The target is a protein containing a type IV restriction endonuclease Mrr domain. Its binding site is a mostly helical surface that mixes charged and hydrophobic side chains.

Target sequence: MRNTLSYEEISDGTHFEELVAAYFRDIKEDKNNNISNVDLIQNGIGSDGGVDILIDFSISDDIKIFKRRWIVQCKFWDKNIPASAINTINIPTLIHSYKASGYLLICKSNPTETVTKLFTRLNDECRYNYHYEYWDGRQFLQKLKIRRSLFEVFFPDYNEFLTSKLPTQ

Starting design, a 63-residue minibinder: MSWIERLFKYGMKKNGLLTPEQEEKLRKFFKENPEKAEEFYKKHRKDGPFSPETQKKFVKFIN

The predicted pose of the binder on its target:
Amino acid sequence: MRNTLSYEEISDGTHFEELVAAYFRDIKEDKNNNISNVDLIQNGIGSDGGVDILIDFSISDDIKIFKRRWIVQCKFWDKNIPASAINTINIPTLIHSYKASGYLLICKSNPTETVTKLFTRLNDECRYNYHYEYWDGRQFLQKLKIRRSLFEVFFPDYNEFLTSKLPTQ
Amino acid sequence: MSWIERLFKYGMKKNGLLTPEQEEKLRKFFKENPEKAEEFYKKHRKDGPFSPETQKKFVKFIN
Repeated sequence: MRNTLSYEEISDGTHFEELVAAYFRDIKEDKNNNISNVDLIQNGIGSDGGVDILIDFSISDDIKIFKRRWIVQCKFWDKNIPASAINTINIPTLIHSYKASGYLLICKSNPTETVTKLFTRLNDECRYNYHYEYWDGRQFLQKLKIRRSLFEVFFPDYNEFLTSKLPTQ
Repeated sequence: MSWIERLFKYGMKKNGLLTPEQEEKLRKFFKENPEKAEEFYKKHRKDGPFSPETQKKFVKFIN
């Protein structure tokens, strides 16, 4: 019985990457933000370079539209994500070479304490004002809860559960 | 229905390409040609399977 939102209906890393991409495409439709467009590239730039998704947000401050670029790495592992799995030494080079503002790790599980402490230190001490962020599996599920348009696509059994409850009220 | 079929249905819907007729053709195509559909996804996933260009190519591919 699928009466809760969970990753049980996500079959592999490719499926998870598509879920993440769909999430960012959906936030464009939020009416209370300054994001006028979201452009995603899922082209595996560099094929082995640690970039699953490249996101360009078009953000307006009512004077001009600015692009803000994020590198996204997706990890669909049951175990915690160690620093070696994301090649943390290379992350600043990725941000620089793609002219990005930051790097986001999204995972089904959790990053290790080594990764989280490193990201905190890099955020506190980086000369280039680069941002290093992560969303663990629980954080991402919380963000997905309000994305009802995605449930039919990615969580069909949970979606059926929710719709079966509505007509009886 | 495979998650890949649901993904293309969603992409067609987001790009304004999902009519009742196209939805029926999508279902038939995946039923009759599952390997070709998955090959199309694998070939174009790096280019952005939700891009308008990829979705238009996919609609032509299934028609």

The site includes target Thr14, Glu17, Glu18 and Arg25, a loop at Gln42, and a nonpolar patch around Val153. All structures and binding outcomes here are computed, and none has been tested experimentally. Each trial alters the template, meaning the best design so far.

Trial 1. If the replacement K46N is made, does binding suffer?

Prediction: No, it is expected to hold steady. Binder Lys46, in helix 3, only grazes target Gln42 and Asn43. Asparagine rests against Asn43 and hydrogen-bonds to the Gly44 backbone, without evident benefit, so the template stays.

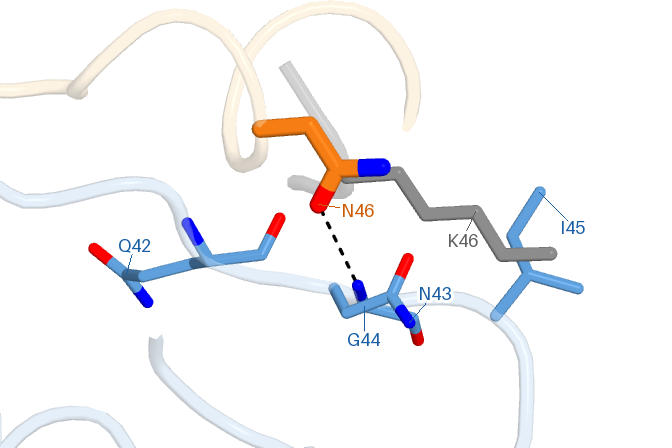
K46N near target Gln42, Asn43 and Gly44, with the old side chain gray, the new orange and target residues blue. In every panel, a dashed line is a polar contact in that particular model; the discussion ignores those that don't recur across predictions.

Trial 2. Is K46N with F50D an upgrade or a downgrade?

Prediction: A large downgrade in modeled binding. Binder Phe50, in a loop, lies against target Arg25, whereas the variant cannot be reliably placed. Since K46N alone is neutral, losing the hydrophobic ring to a small, charged aspartate is the likely cause.

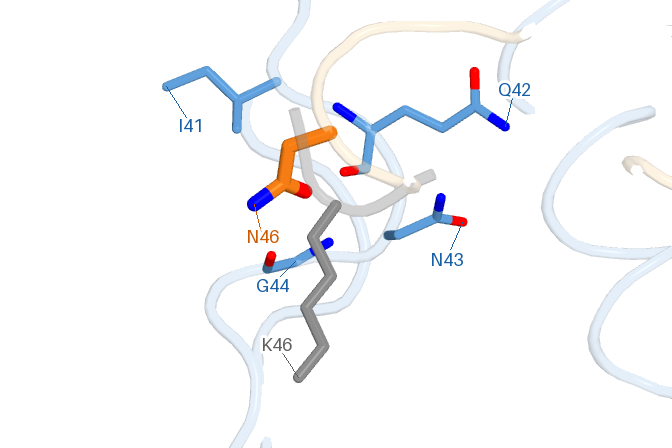
K46N beside target residues Ile41 to Gly44.

Trial 3. How do R6L and Y10F together affect complex formation?

Prediction: It is computed to be strongly disfavored. In binder helix 1, Arg6 hydrogen-bonds to the target's Val153 backbone and touches Pro156, while Tyr10 leans on Val153. Both replacements remove polar groups and no dependable pose emerges, but their effects cannot be separated here.

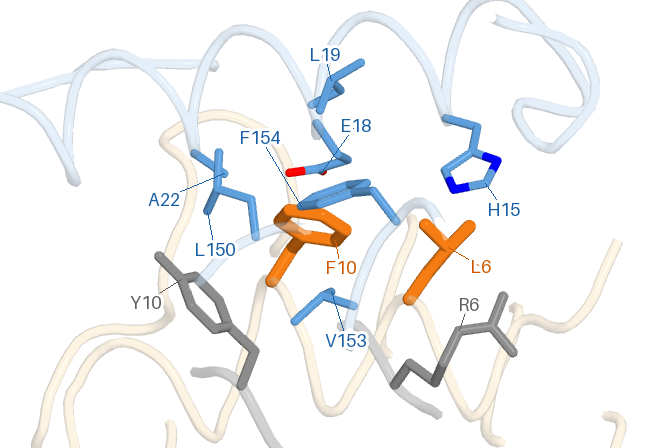
R6L and Y10F laid onto the earlier pose, near target Leu150, Val153 and Phe154.

Trial 4. Does K46Q retain, exceed or fall short of the template's binding?

Prediction: It retains the modeled binding. Where lysine skims the target loop, glutamine meets Ile41 and Gln42 and makes a backbone-to-backbone hydrogen bond with the latter. Binder Trp3 loses its hydrogen bond to target Ser11, perhaps canceling the gain. The template is unchanged.

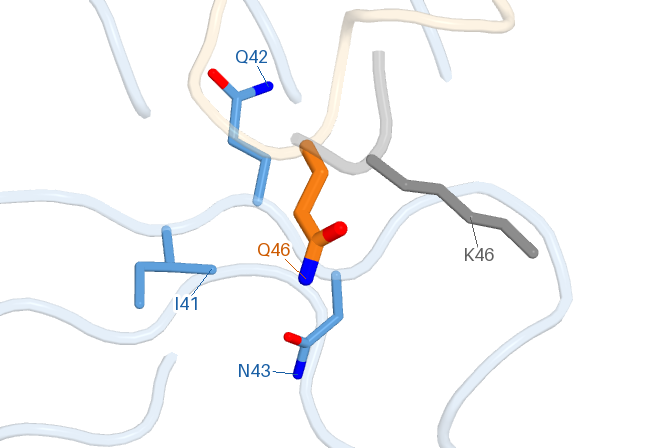
K46Q beside target Ile41, Gln42 and Asn43.

Trial 5. What binding outcome is expected from F50L?

Prediction: Likely improved. Leucine keeps the binder loop's contact with target Arg25 and adds Ala22. Its branched side chain may fit this helical surface better than a flat ring. The F50L variant becomes the template.

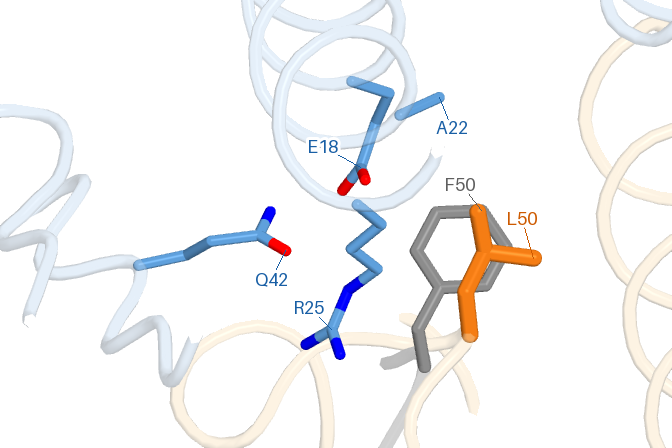
F50L near target Ala22 and Arg25.

Trial 6. If R6A is made, does binding suffer?

Prediction: Yes, it is expected to weaken. In this template, binder Arg6 presses against target Val153 and Pro156 and hydrogen-bonds to the Val153 backbone. Alanine, lacking both the reach and a side-chain donor, only brushes Val153.

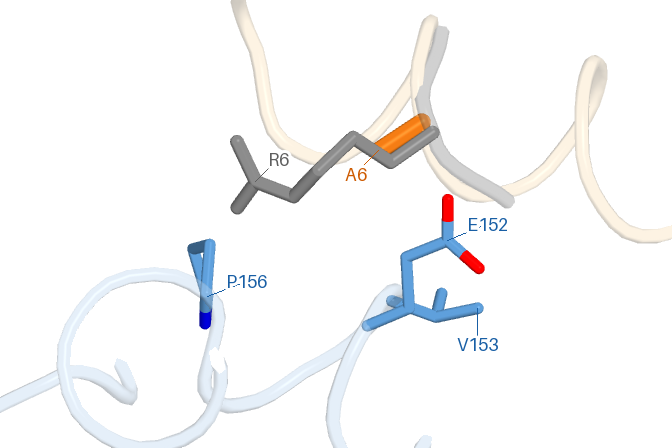
R6A near target Val153 and Pro156.

Trial 7. Is R45E with G48L an upgrade or a downgrade?

Prediction: A steep downgrade in computed binding. Binder Arg45, in helix 3, forms a salt bridge with target Glu17, and loop residue Gly48 lightly touches target Arg25 and Gln42. The variant has no convincing pose. Glutamate may repel Glu17, leucine may strain the loop, or both.

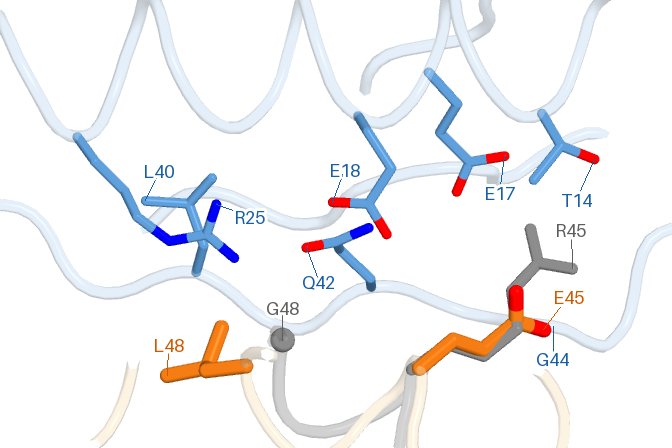
R45E and G48L near target Glu17, Arg25 and Gln42.

Trial 8. How does R6H affect complex formation?

Prediction: It is expected to be heavily disfavored. Arginine's hold on target Val153 and Pro156 gives way to an uncertain placement of the binder. Histidine may be too short for the backbone hydrogen bond, though that does not explain why it fares worse than alanine.

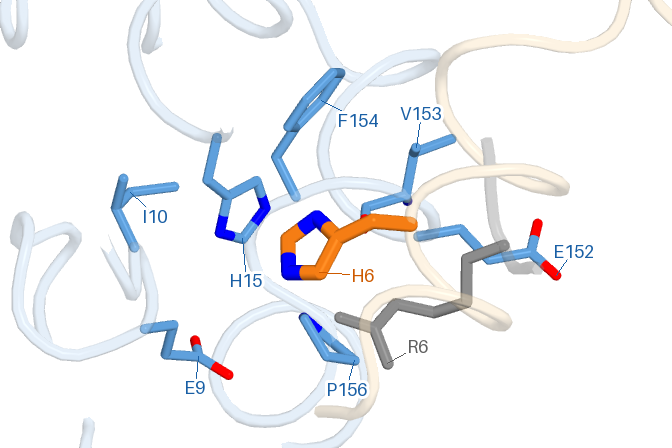
R6H laid onto the earlier pose, near target Val153 and Pro156.

Trial 9. Does K13R with K46N retain, exceed or fall short of the template's binding?

Prediction: Its modeled binding falls short. In binder helix 1, Arg13 preserves lysine's salt bridge with target Glu152. Binder Lys46, which in this template contacts target Ile41 and bonds backbone to backbone with Gln42, yields to an asparagine touching Asn43. Binder Leu7 and Leu50 also lose target Phe154 and Ala22, respectively, which may explain the decline.

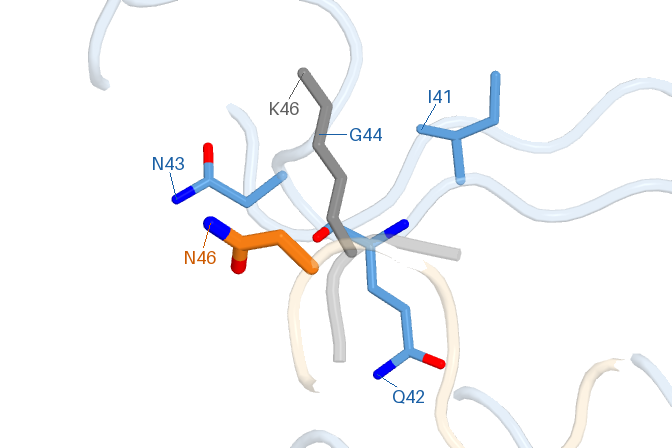
K46N near target Ile41, Gln42 and Asn43.

Trial 10. What binding outcome is expected from R27D?

Prediction: Likely impaired. Neither side chain at this helix 2 position steadily touches the target. Binder Lys46 loses contact with target Ile41, but the contacts offer no direct explanation.

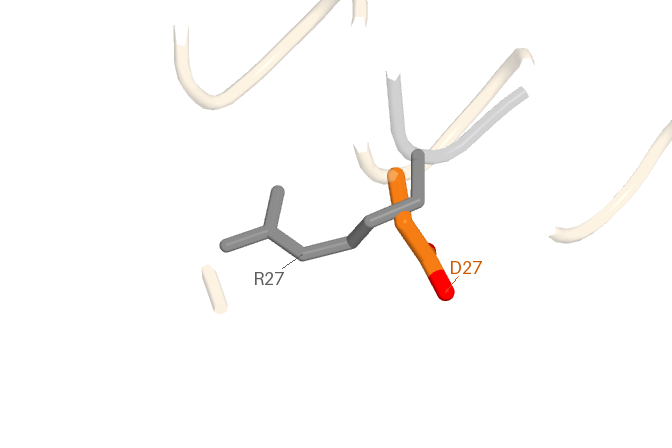
R27D, with no target residue close enough to draw.

Trial 11. If R45K and L50A are made, does binding suffer?

Prediction: Yes, computed binding weakens. Lysine maintains the salt bridge with target Glu17, but alanine gives up leucine's contacts with target Ala22 and Arg25, and binder Leu7 leaves target Phe154. Lost packing is a plausible cause, although neither replacement is isolated.

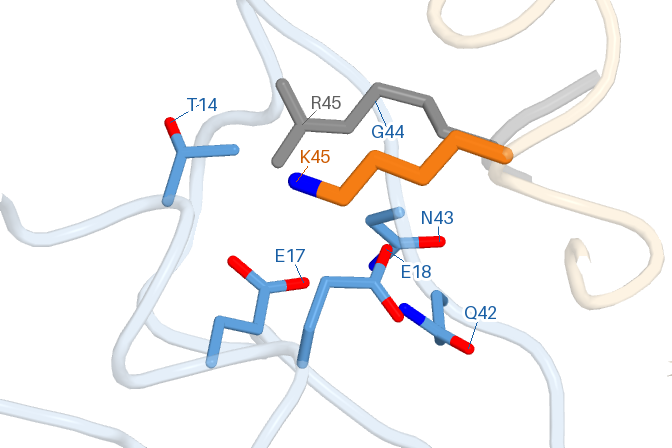
R45K near target Thr14, Glu17 and Glu18.

Trial 12. Is K9L an upgrade or a downgrade?

Prediction: A downgrade in expected binding. Neither residue at this helix 1 position steadily engages the target, suggesting an indirect effect. Binder Arg45 gains contact with target Thr14, but binder Lys46 loses its hold on Ile41 and Gln42, and binder Leu50 parts from Ala22.

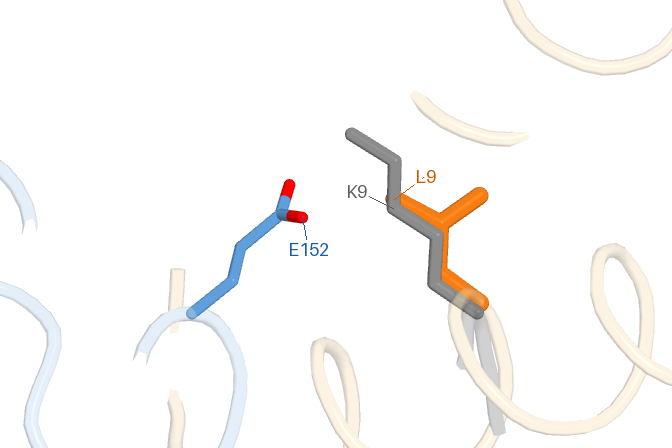
K9L near target Glu152.

Trial 13. How does K46N alone affect complex formation on the current template?

Prediction: It is computed to be disfavored. Asparagine lies against target Gln42 and Asn43, giving up the Ile41 contact and the backbone bond. Binder Arg6, Leu7 and Leu50 also shed packing. This replacement is neutral in the starting design, perhaps because Lys46 has less to lose there.

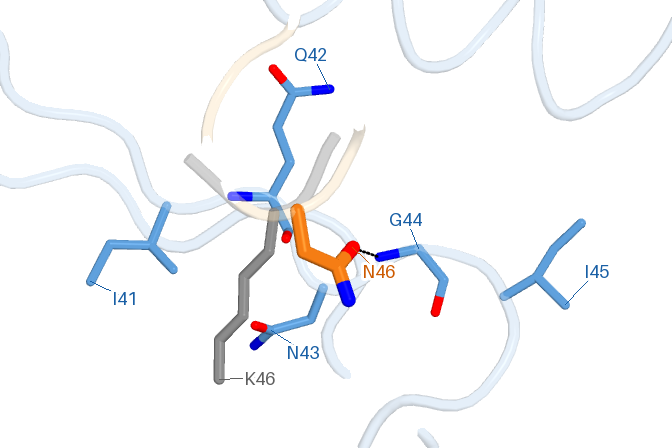
K46N alongside target residues Ile41 to Ile45.

Trial 14. Does K13R with D47K retain, exceed or fall short of the template's binding?

Prediction: Its modeled binding exceeds the template's. At binder position 13, the salt bridge with target Glu152 fades to a glancing contact. Position 47, in helix 3, goes from grazing target Arg25 and Leu40 to grazing Gln42. These contacts do not explain the gain. Added positive charge may suit the site's many acidic residues, but neither replacement can be credited alone. Both enter the template.

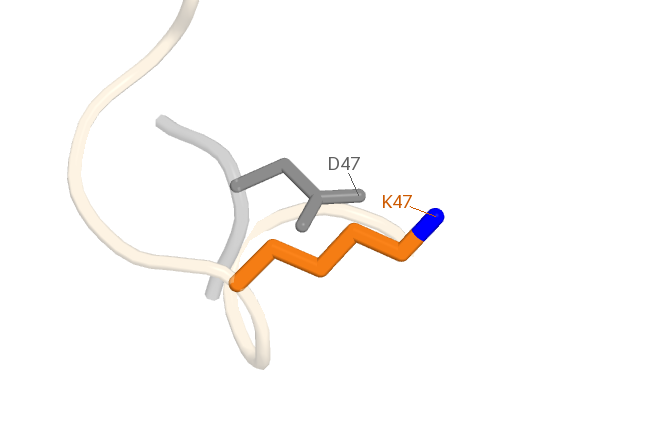
D47K with the old binder laid onto the new pose and no target residue close enough to draw.

Trial 15. What binding outcome is expected from R27D on this template?

Prediction: Likely comparable. Position 27 again has no lasting target contact before or after, while binder Arg45 picks up target Ile45. The more positive template may better tolerate this charge reversal, but it is not carried forward.

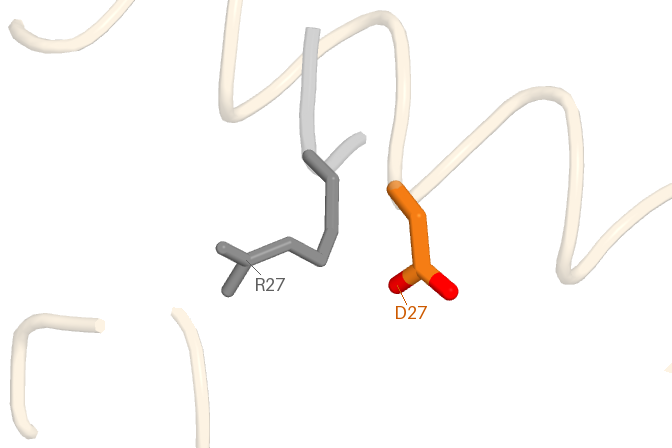
R27D, with no target residue within drawing range.

Trial 16. If Y10F is made, does binding suffer?

Prediction: Yes, it is expected to decline. Both rings sit against target Leu150 and Val153. Tyrosine's hydroxyl apparently matters, though the contacts do not show why.

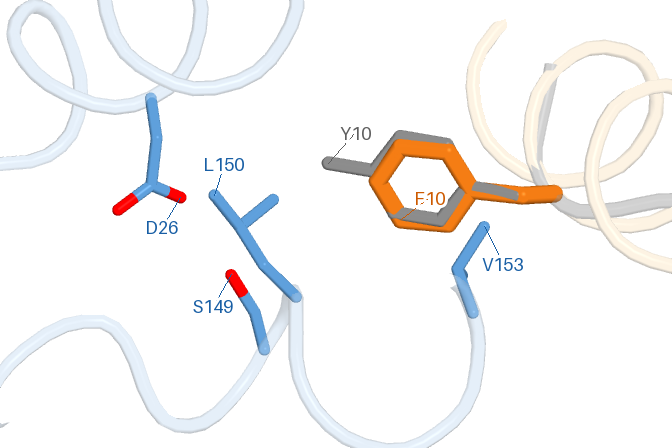
Y10F near target Asp26, Ser149, Leu150 and Val153.

The best design comes from trial 14 and carries K13R, D47K and F50L. Its predicted binding is far better than the starting design's, and its interface is modeled with confidence.

Final sequence: MSWIERLFKYGMRKNGLLTPEQEEKLRKFFKENPEKAEEFYKKHRKKGPLSPETQKKFVKFIN

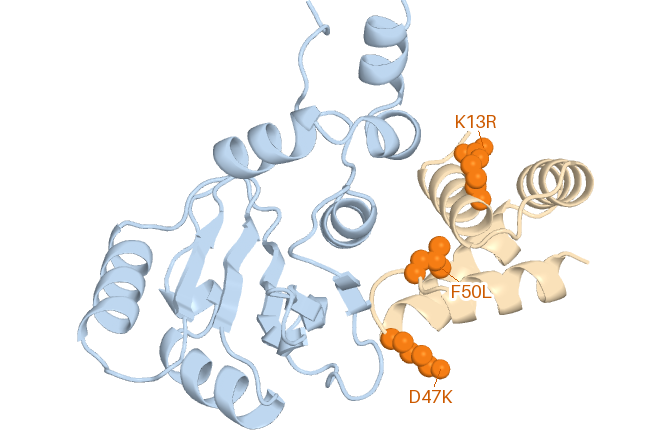
The final complex, with the target pale blue, the binder pale orange and the K13R, D47K and F50L side chains as orange spheres.

The predictions favor a binder that covers two patches. Around target Thr14 and Glu18, binder Trp3, Leu7, Tyr41 and Pro49 supply packing, and Tyr41 hydrogen-bonds to Glu18, although none of these is varied here. A positive side chain at binder position 45 pairs with target Glu17. Around target Val153, the preferred binder residues are Arg6, a long hydrogen-bond donor, and Tyr10, with its hydroxyl intact.

The models also favor leucine at binder position 50, against target Ala22 and Arg25, along with the Arg13 and Lys47 pair and a retained Lys46. They argue against shorter side chains at position 6 and, from combined replacements, against small or acidic residues at 50 and Glu45 paired with Leu48. Even positions without steady target contact, such as 9 and 27, can lower predicted binding when changed.